Q: A phenylalanine near the C-terminus of bacterial adenylate kinase lies against this 70-residue minibinder. What surrounds it?

Target: MLYLIGGSSRSGKTTTAKRMLAETKIPYFSLDYLMMGIANGVPEMDINPTDGDFKNGQRLWKIINPLMTAMVENKIDYIIEGVQLIPSHVSQFEQYYLGNVKTCFIGIAEINIENNIDKMKFHSSMTENDGLRNLDHFQIKSELERIKTDSIRIKEECQKYNLQYFESSLNFNETIETIIAYLT

Starting binder: MPRPQTPEEIRDNAFLMGDEEFREALRPYFSDEEVEVILSGASKGAPAQYDPEKGILYIADDGLREFRVR

Folding the sequences together gives this model.
């Protein structure tokens, strides 16, 4: 079974994948590392990690699709998580491999930005590799607005392509447990 | 409630939790008094650091405070 966890940045994809690994022993891979490998190792593809997640997902599909195809056709149990999974692409892939792929998307379309800016400052200060570390209030607000906008688009596209969407901004821990039960 | 979150999961996802959920996530690891101080610091966006090797949360809101994970 191939498990696909798409969604916006900072929505709980990696936490879900890590809990699944701990409970099922199924390995996971982040598409962020594939993107970085392509951006640095295959410069002729002109992948810029700072481009929008949908743009990068569209441009990387020609690599992501054969990668996932090899896994599903060799019947490897594996978890793929990343912002680079695009709902339209995933819908076509899931239909082609019906019964061998389980998919969801996670987003924060319902996040209250004004209530969560200070908690984001608290969170980012604790995380050494967090890209928001040392950002000011307005920069953090801008980042949350961008993530919320991406999440709204993902939610709408999941409705359009009949894919499962989960909102992680309301009851986070309960939602992650619901996602794991849905996938496994 | 689902299974307790790990300290690392709380660190990574606290910004998605409401005040009551955050309080409940912290309770396995801190006293009730410590939980309220941590919640107050987080609500103000206080600079913080978590050292997983020592199991200590540091909060720099009104001086440097230390909270040991039990």
């Amino acid at each position: 079974m191939l498990y696909l966890i798409g969604g916006s940045s900072r929505s709980g994809k990696t936490t879900t994948a890590k809990r699944m690994l701990a409970e099922t022993k199924i390995p996971y891979f982040s598409l962020d590392y594939l993107m970085m490998g392509i951006a640095n190792g295959v410069p002729e593809m002109d992948i810029n990690p700072t481009d929008g997640d949908f743009k990068n997902g569209q441009r990387l599909w020609k690599i992501i699709n054969p990668l996932m195809t090899a896994m599903v056709e060799n019947k490897i149990d594996y978890i793929i998580e990343g912002v680079q999974l695009i709902p339209s692409h995933v819908s076509q892939f899931e239909q082609y491999y019906l019964g061998n792929v389980k998919t969801c998307f996670i987003g924060i379309a319902e996040i209250n930005i004004e209530n969560n800016i200070d908690k984001m400052k608290f969170h980012s200060s604790m995380t050494e590799n967090d890209g928001l570390r040392n950002l000011d209030h307005f920069q953090i607000k801008s980042e949350l607005e961008r993530i919320k906008t991406d999440s709204i688009r993902i939610k709408e596209e999941c409705q359009k392509y009949n894919l499962q969407y989960f909102e992680s901004s309301l009851n986070f821990n309960e939602t992650i447990e619901t996602i794991i039960a849905y996938l496994t | 409630m689902p299974r307790p979150q790990t300290p690392e999961e709380i660190r990574d996802n606290a910004f998605l939790m409401g005040d009551e959920e955050f309080r409940e996530a912290l309770r396995p690891y801190f006293s009730d008094e410590e939980v309220e101080v941590i919640l107050s610091g987080a609500s103000k966006g206080a600079p913080a650091q978590y050292d997983p090797e020592k199991g200590i949360l540091y909060i720099a809101d009104d001086g440097l405070r230390e909270f040991r994970v039990r």

A: That is the target's Phe172, met by the binder's first two helices. Another target stretch, Lys119 to Met126, meets the first helix and the strands. Every structure and outcome here comes from prediction, with no binding measured.

Q: What happens to binding if the first candidate carries Asn13→Ala and Glu21→Lys?

A: Predicted binding gets much weaker. Binder Asn13 hydrogen-bonds to target Thr15, and binder Glu21 to the backbone of target Phe172 and Asn173. The new side chains cannot accept those bonds, and no reliable pose emerges. Either replacement could be responsible.

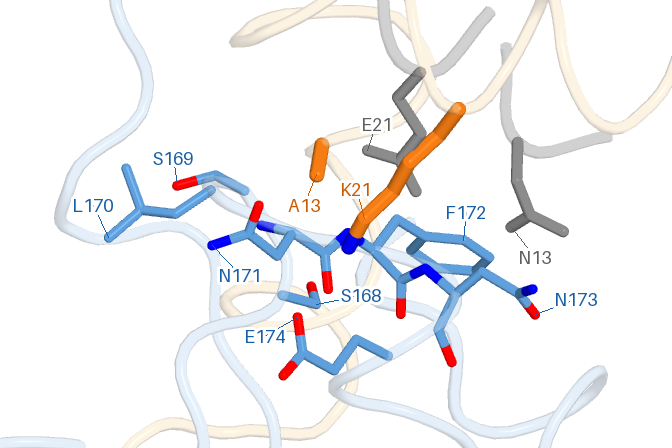
Asn13→Ala and Glu21→Lys overlaid near target Phe172 and Asn173, with old side chains gray, new ones orange and target residues blue. Dashes in these pictures mark polar contacts in a single prediction; only those that persist from model to model count as bonds in the text.

Q: What's the binding outcome of Ser43→Tyr with Ala46→Trp?

A: A large predicted reduction. Ser43, in the binder's third helix, grazes target Asp118, while loop residue Ala46 brushes target Phe122 and Ser125. Placement becomes uncertain, perhaps because there is no room for one or both rings.

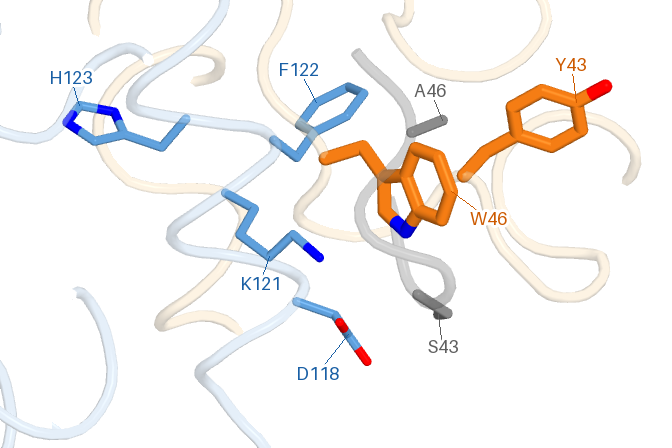
Ser43→Tyr and Ala46→Trp overlaid near target Asp118 and Phe122.

Q: Rate Glu9→Asn as positive, negative, or null for affinity.

A: Negative, the prediction says. From the binder's first helix, Glu9 forms a salt bridge with target Arg19 and rests against Thr15. Shorter, neutral asparagine loses the bridge and only skims Thr15, which probably explains the drop.

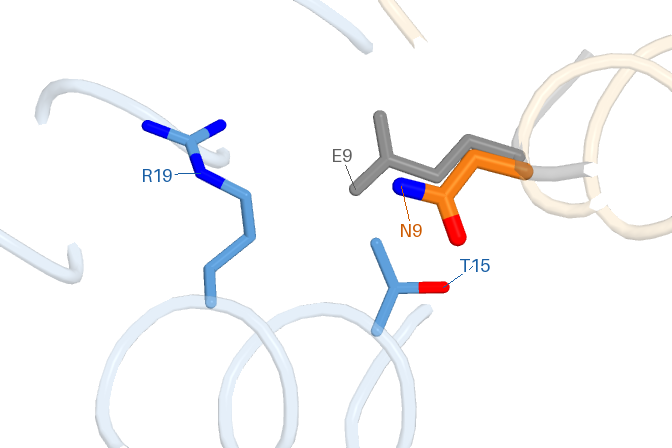
Glu9→Asn beside target Thr15 and Arg19.

Q: What happens with Arg11→Met and Leu16→Thr?

A: Predicted binding is roughly unchanged. In the first helix, Met11 keeps the contact with target Met126 but loses a backbone hydrogen bond to His123. Thr16 stays against target Phe172, trading leucine's contacts with Ser11, Ile108 and Ser169 for Ser168 and a hydrogen bond to Arg10's backbone. Gains and losses may cancel.

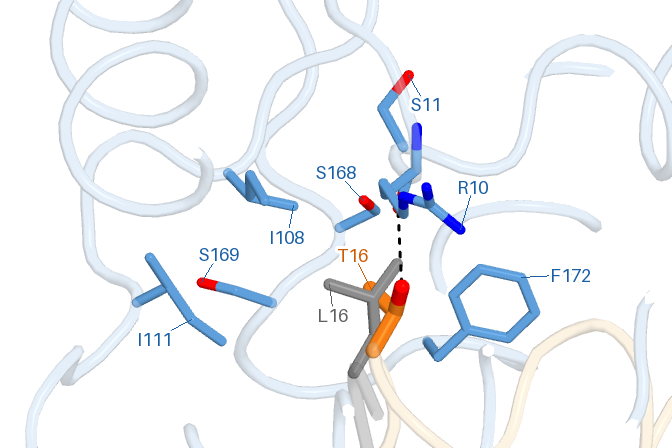
Leu16→Thr among target Arg10, Ile108 and Phe172.

Q: What's the outcome of Ala48→Glu?

A: A steep reduction in modelled binding. Ala48, on the binder's first strand, nestles against target Phe122 and Met126, with backbone hydrogen bonds to Ser125 and Met126. Glutamate yields no dependable pose, plausibly because a charge suits this greasy spot poorly.

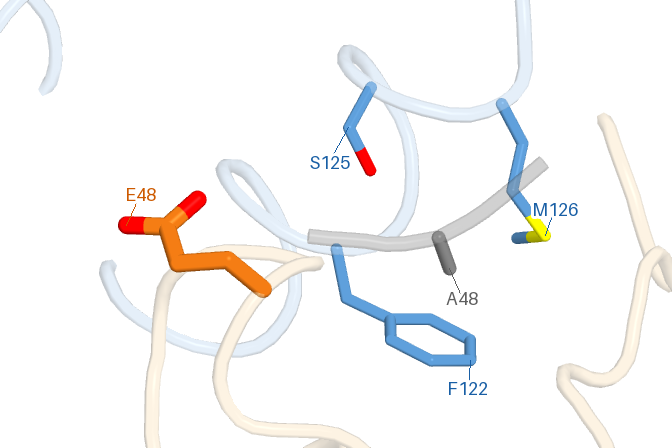
Ala48→Glu overlaid near target Phe122, Ser125 and Met126.

Q: Rate Arg3→His with Gly45→Gln.

A: Strongly negative, by prediction. Binder Arg3 forms a salt bridge with target Glu23, which mostly neutral histidine is unlikely to keep. Loop residue Gly45 lightly touches target Asp118, Lys121 and Phe122. The model cannot place this candidate confidently, and the two effects are inseparable.

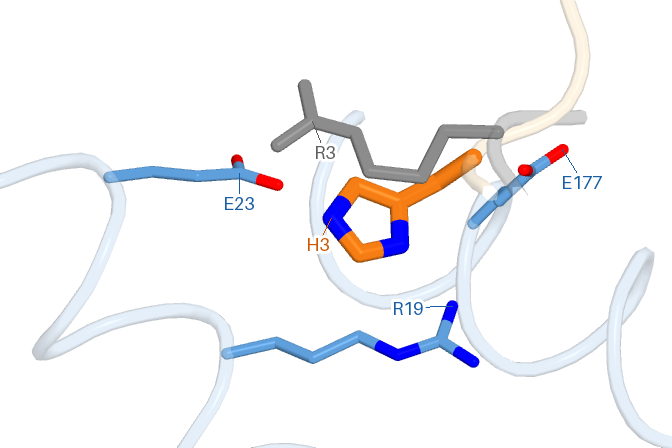
Arg3→His near target Arg19, Glu23 and Glu177.

Q: What happens with Gly45→His alone?

A: Predicted binding gets far weaker, again without a trustworthy pose. The loop may need glycine's backbone flexibility, or lack space for a side chain. Either would fit the glutamine result too.

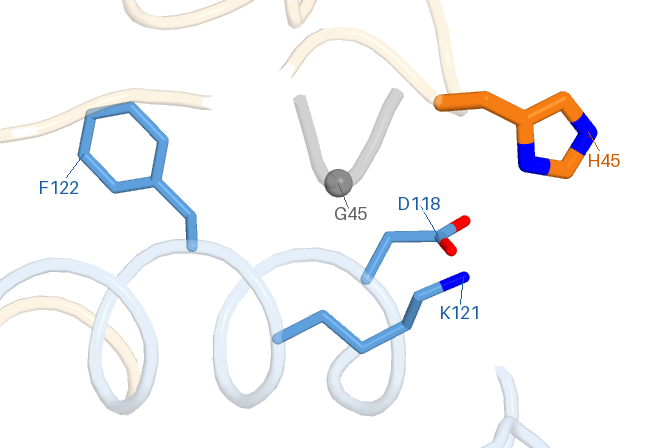
Gly45→His overlaid near target Asp118, Lys121 and Phe122.

Q: What's the outcome of Ala14→Leu with Leu16→Lys?

A: A large computed reduction, with no settled pose. Binder Ala14 only grazes target Lys119, whereas Leu16 lies against target Ile108 and Phe172. Burying lysine's charge there could be costly, though Leu14 may contribute.

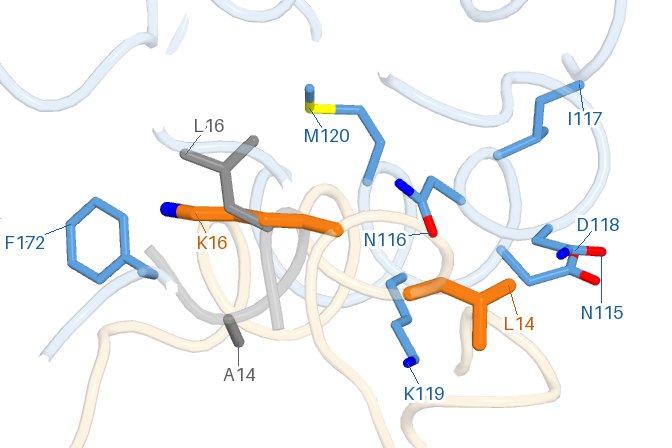
Ala14→Leu and Leu16→Lys overlaid near target Lys119 and Phe172.

Q: Rate Tyr50→Trp.

A: Null, as predicted. This first-strand position swaps a faint touch on target Met126 for one on Phe122, which binder Phe22 now also meets. It seems too peripheral to matter much.

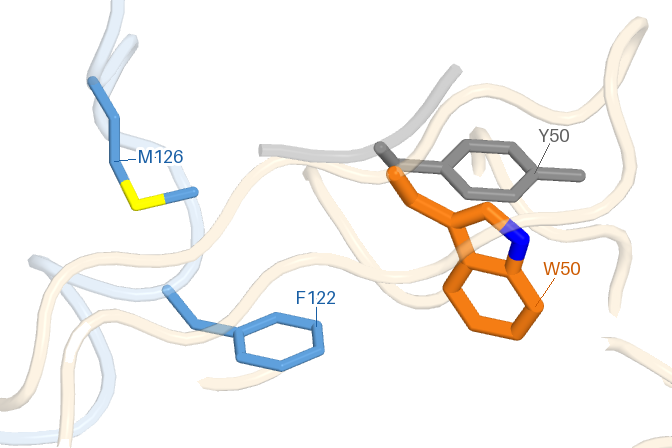
Tyr50→Trp beside target Phe122 and Met126.

Q: What happens with Phe15→His?

A: Modelled binding gets much weaker. Binder Phe15 fills a pocket lined by target Arg10, Ile111, Lys119, Met120 and His123. Histidine gives no convincing pose, suggesting that the pocket needs a larger, less polar ring.

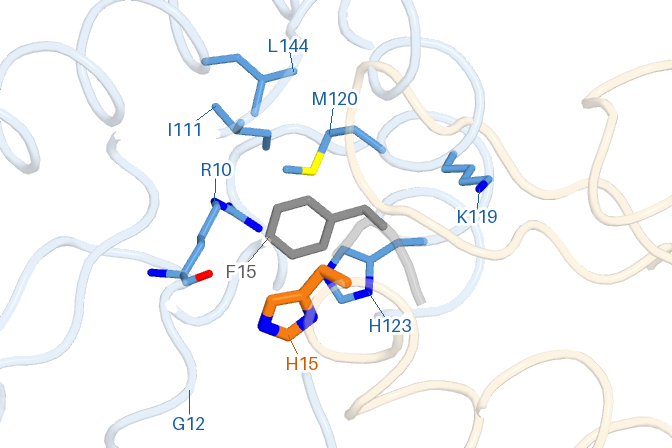
Phe15→His overlaid among target Arg10, Ile111, Met120 and His123.

Q: What's the outcome of Gln5→Asn with Ala48→Val?

A: No meaningful shift is predicted. Binder Asn5 hydrogen-bonds to target Asn173, where glutamine simply rested. Val48 retains target Phe122 and the bond to Ser125 but loses Met126. A small nonpolar residue appears tolerable at 48, at least in this pairing.

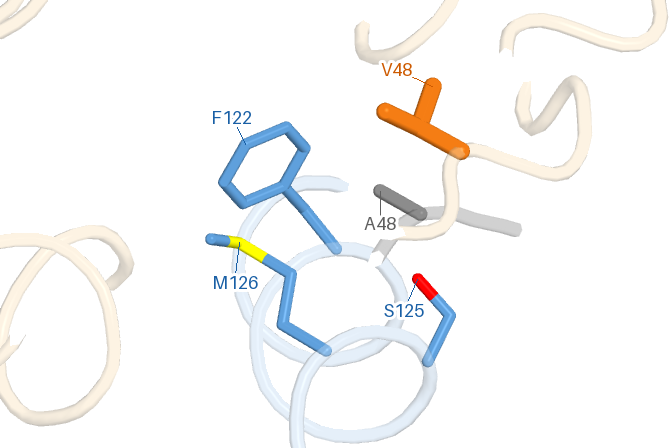
Ala48→Val beside target Phe122, Ser125 and Met126.

Q: Rate Gln5→Leu.

A: Positive, according to the model. In the binder's N-terminal loop, leucine keeps the contact with target Asn173 and adds Phe172. Covering that ring with a hydrophobic side chain is the likely benefit. This replaces the starting binder as the best design so far.

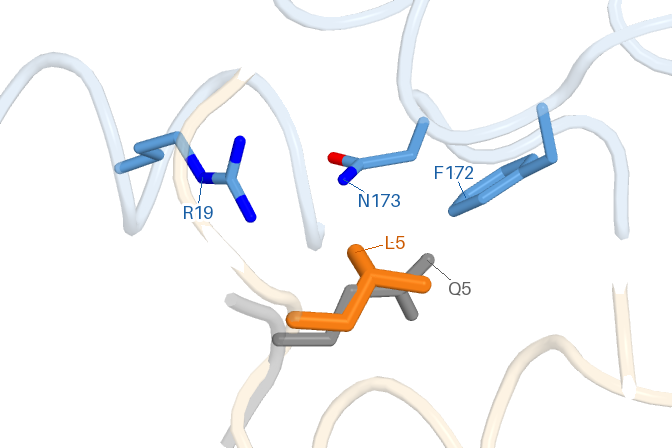
Gln5→Leu beside target Phe172 and Asn173.

Q: What happens if we add Ala14→His and Ala46→Leu to it?

A: Predicted binding improves. In this design binder Ala14 rests on target His123, and histidine extends that contact to Lys119 and Phe122, although binder Phe15 loses target Ile111. Leu46, like alanine, only brushes target Phe122 and Ser125. The contacts point toward His14, but neither replacement is tested alone. Both are carried forward in the best design so far.

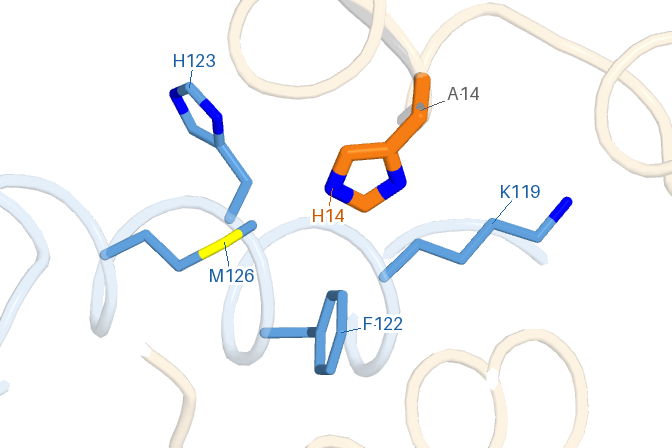
Ala14→His among target Lys119, Phe122 and His123.

Q: What's the outcome of Gly41→Ala?

A: No real change in expected binding. Both residues, in the binder's third helix, make only glancing contact with target Phe122, so the methyl group apparently adds little.

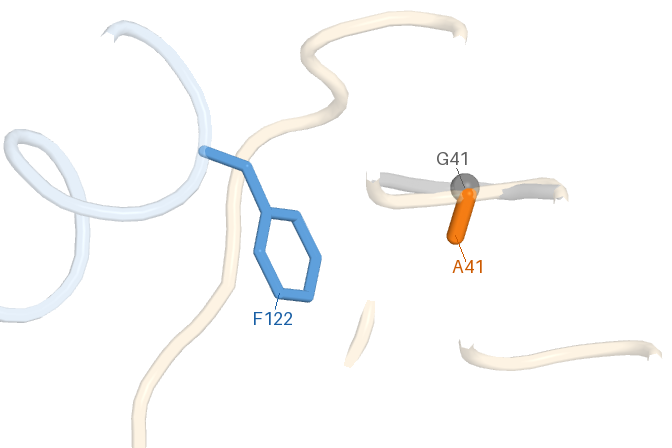
Gly41→Ala near target Phe122.

Q: Rate Gln49→His.

A: Null again, by prediction. Either side chain on this binder strand just skims target Met126, so the interface gains nothing evident.

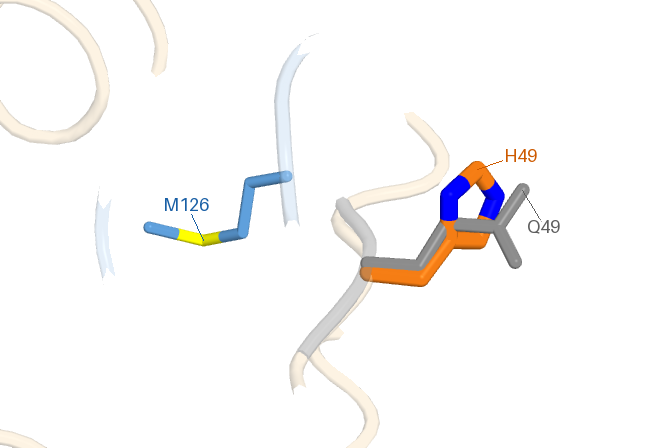
Gln49→His near target Met126.

Q: Which design is best overall?

A: The one carrying Gln5→Leu, Ala14→His and Ala46→Leu. It is predicted to bind far better than the start, with a confidently modelled interface.

Final binder: MPRPLTPEEIRDNHFLMGDEEFREALRPYFSDEEVEVILSGASKGLPAQYDPEKGILYIADDGLREFRVR

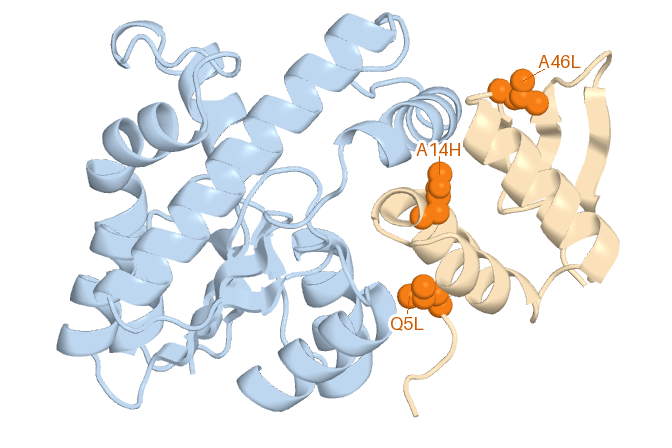
The final complex, target pale blue and binder pale orange, with changed side chains as orange spheres.

Q: What does this target want from a binder?

A: The predictions favor covering both of its phenylalanines. Around target Phe172, that means hydrophobic Leu5 and an uncharged residue at binder position 16, with Asn13 and Glu21 supplying hydrogen bonds. Around target Phe122, it means a small nonpolar residue at 48 and His14, the latter supported only together with Leu46. Binder Phe15 should fill the pocket by target Met120, and acidic Glu9 should pair with target Arg19.

They disfavor a polar ring at binder position 15, a negative charge at 48 and replacing Gly45. Paired replacements also caution against lysine at 16, removing both Asn13 and Glu21, and large aromatics at 43 and 46 together. The replacements tried at 41, 49 and 50 make little predicted difference.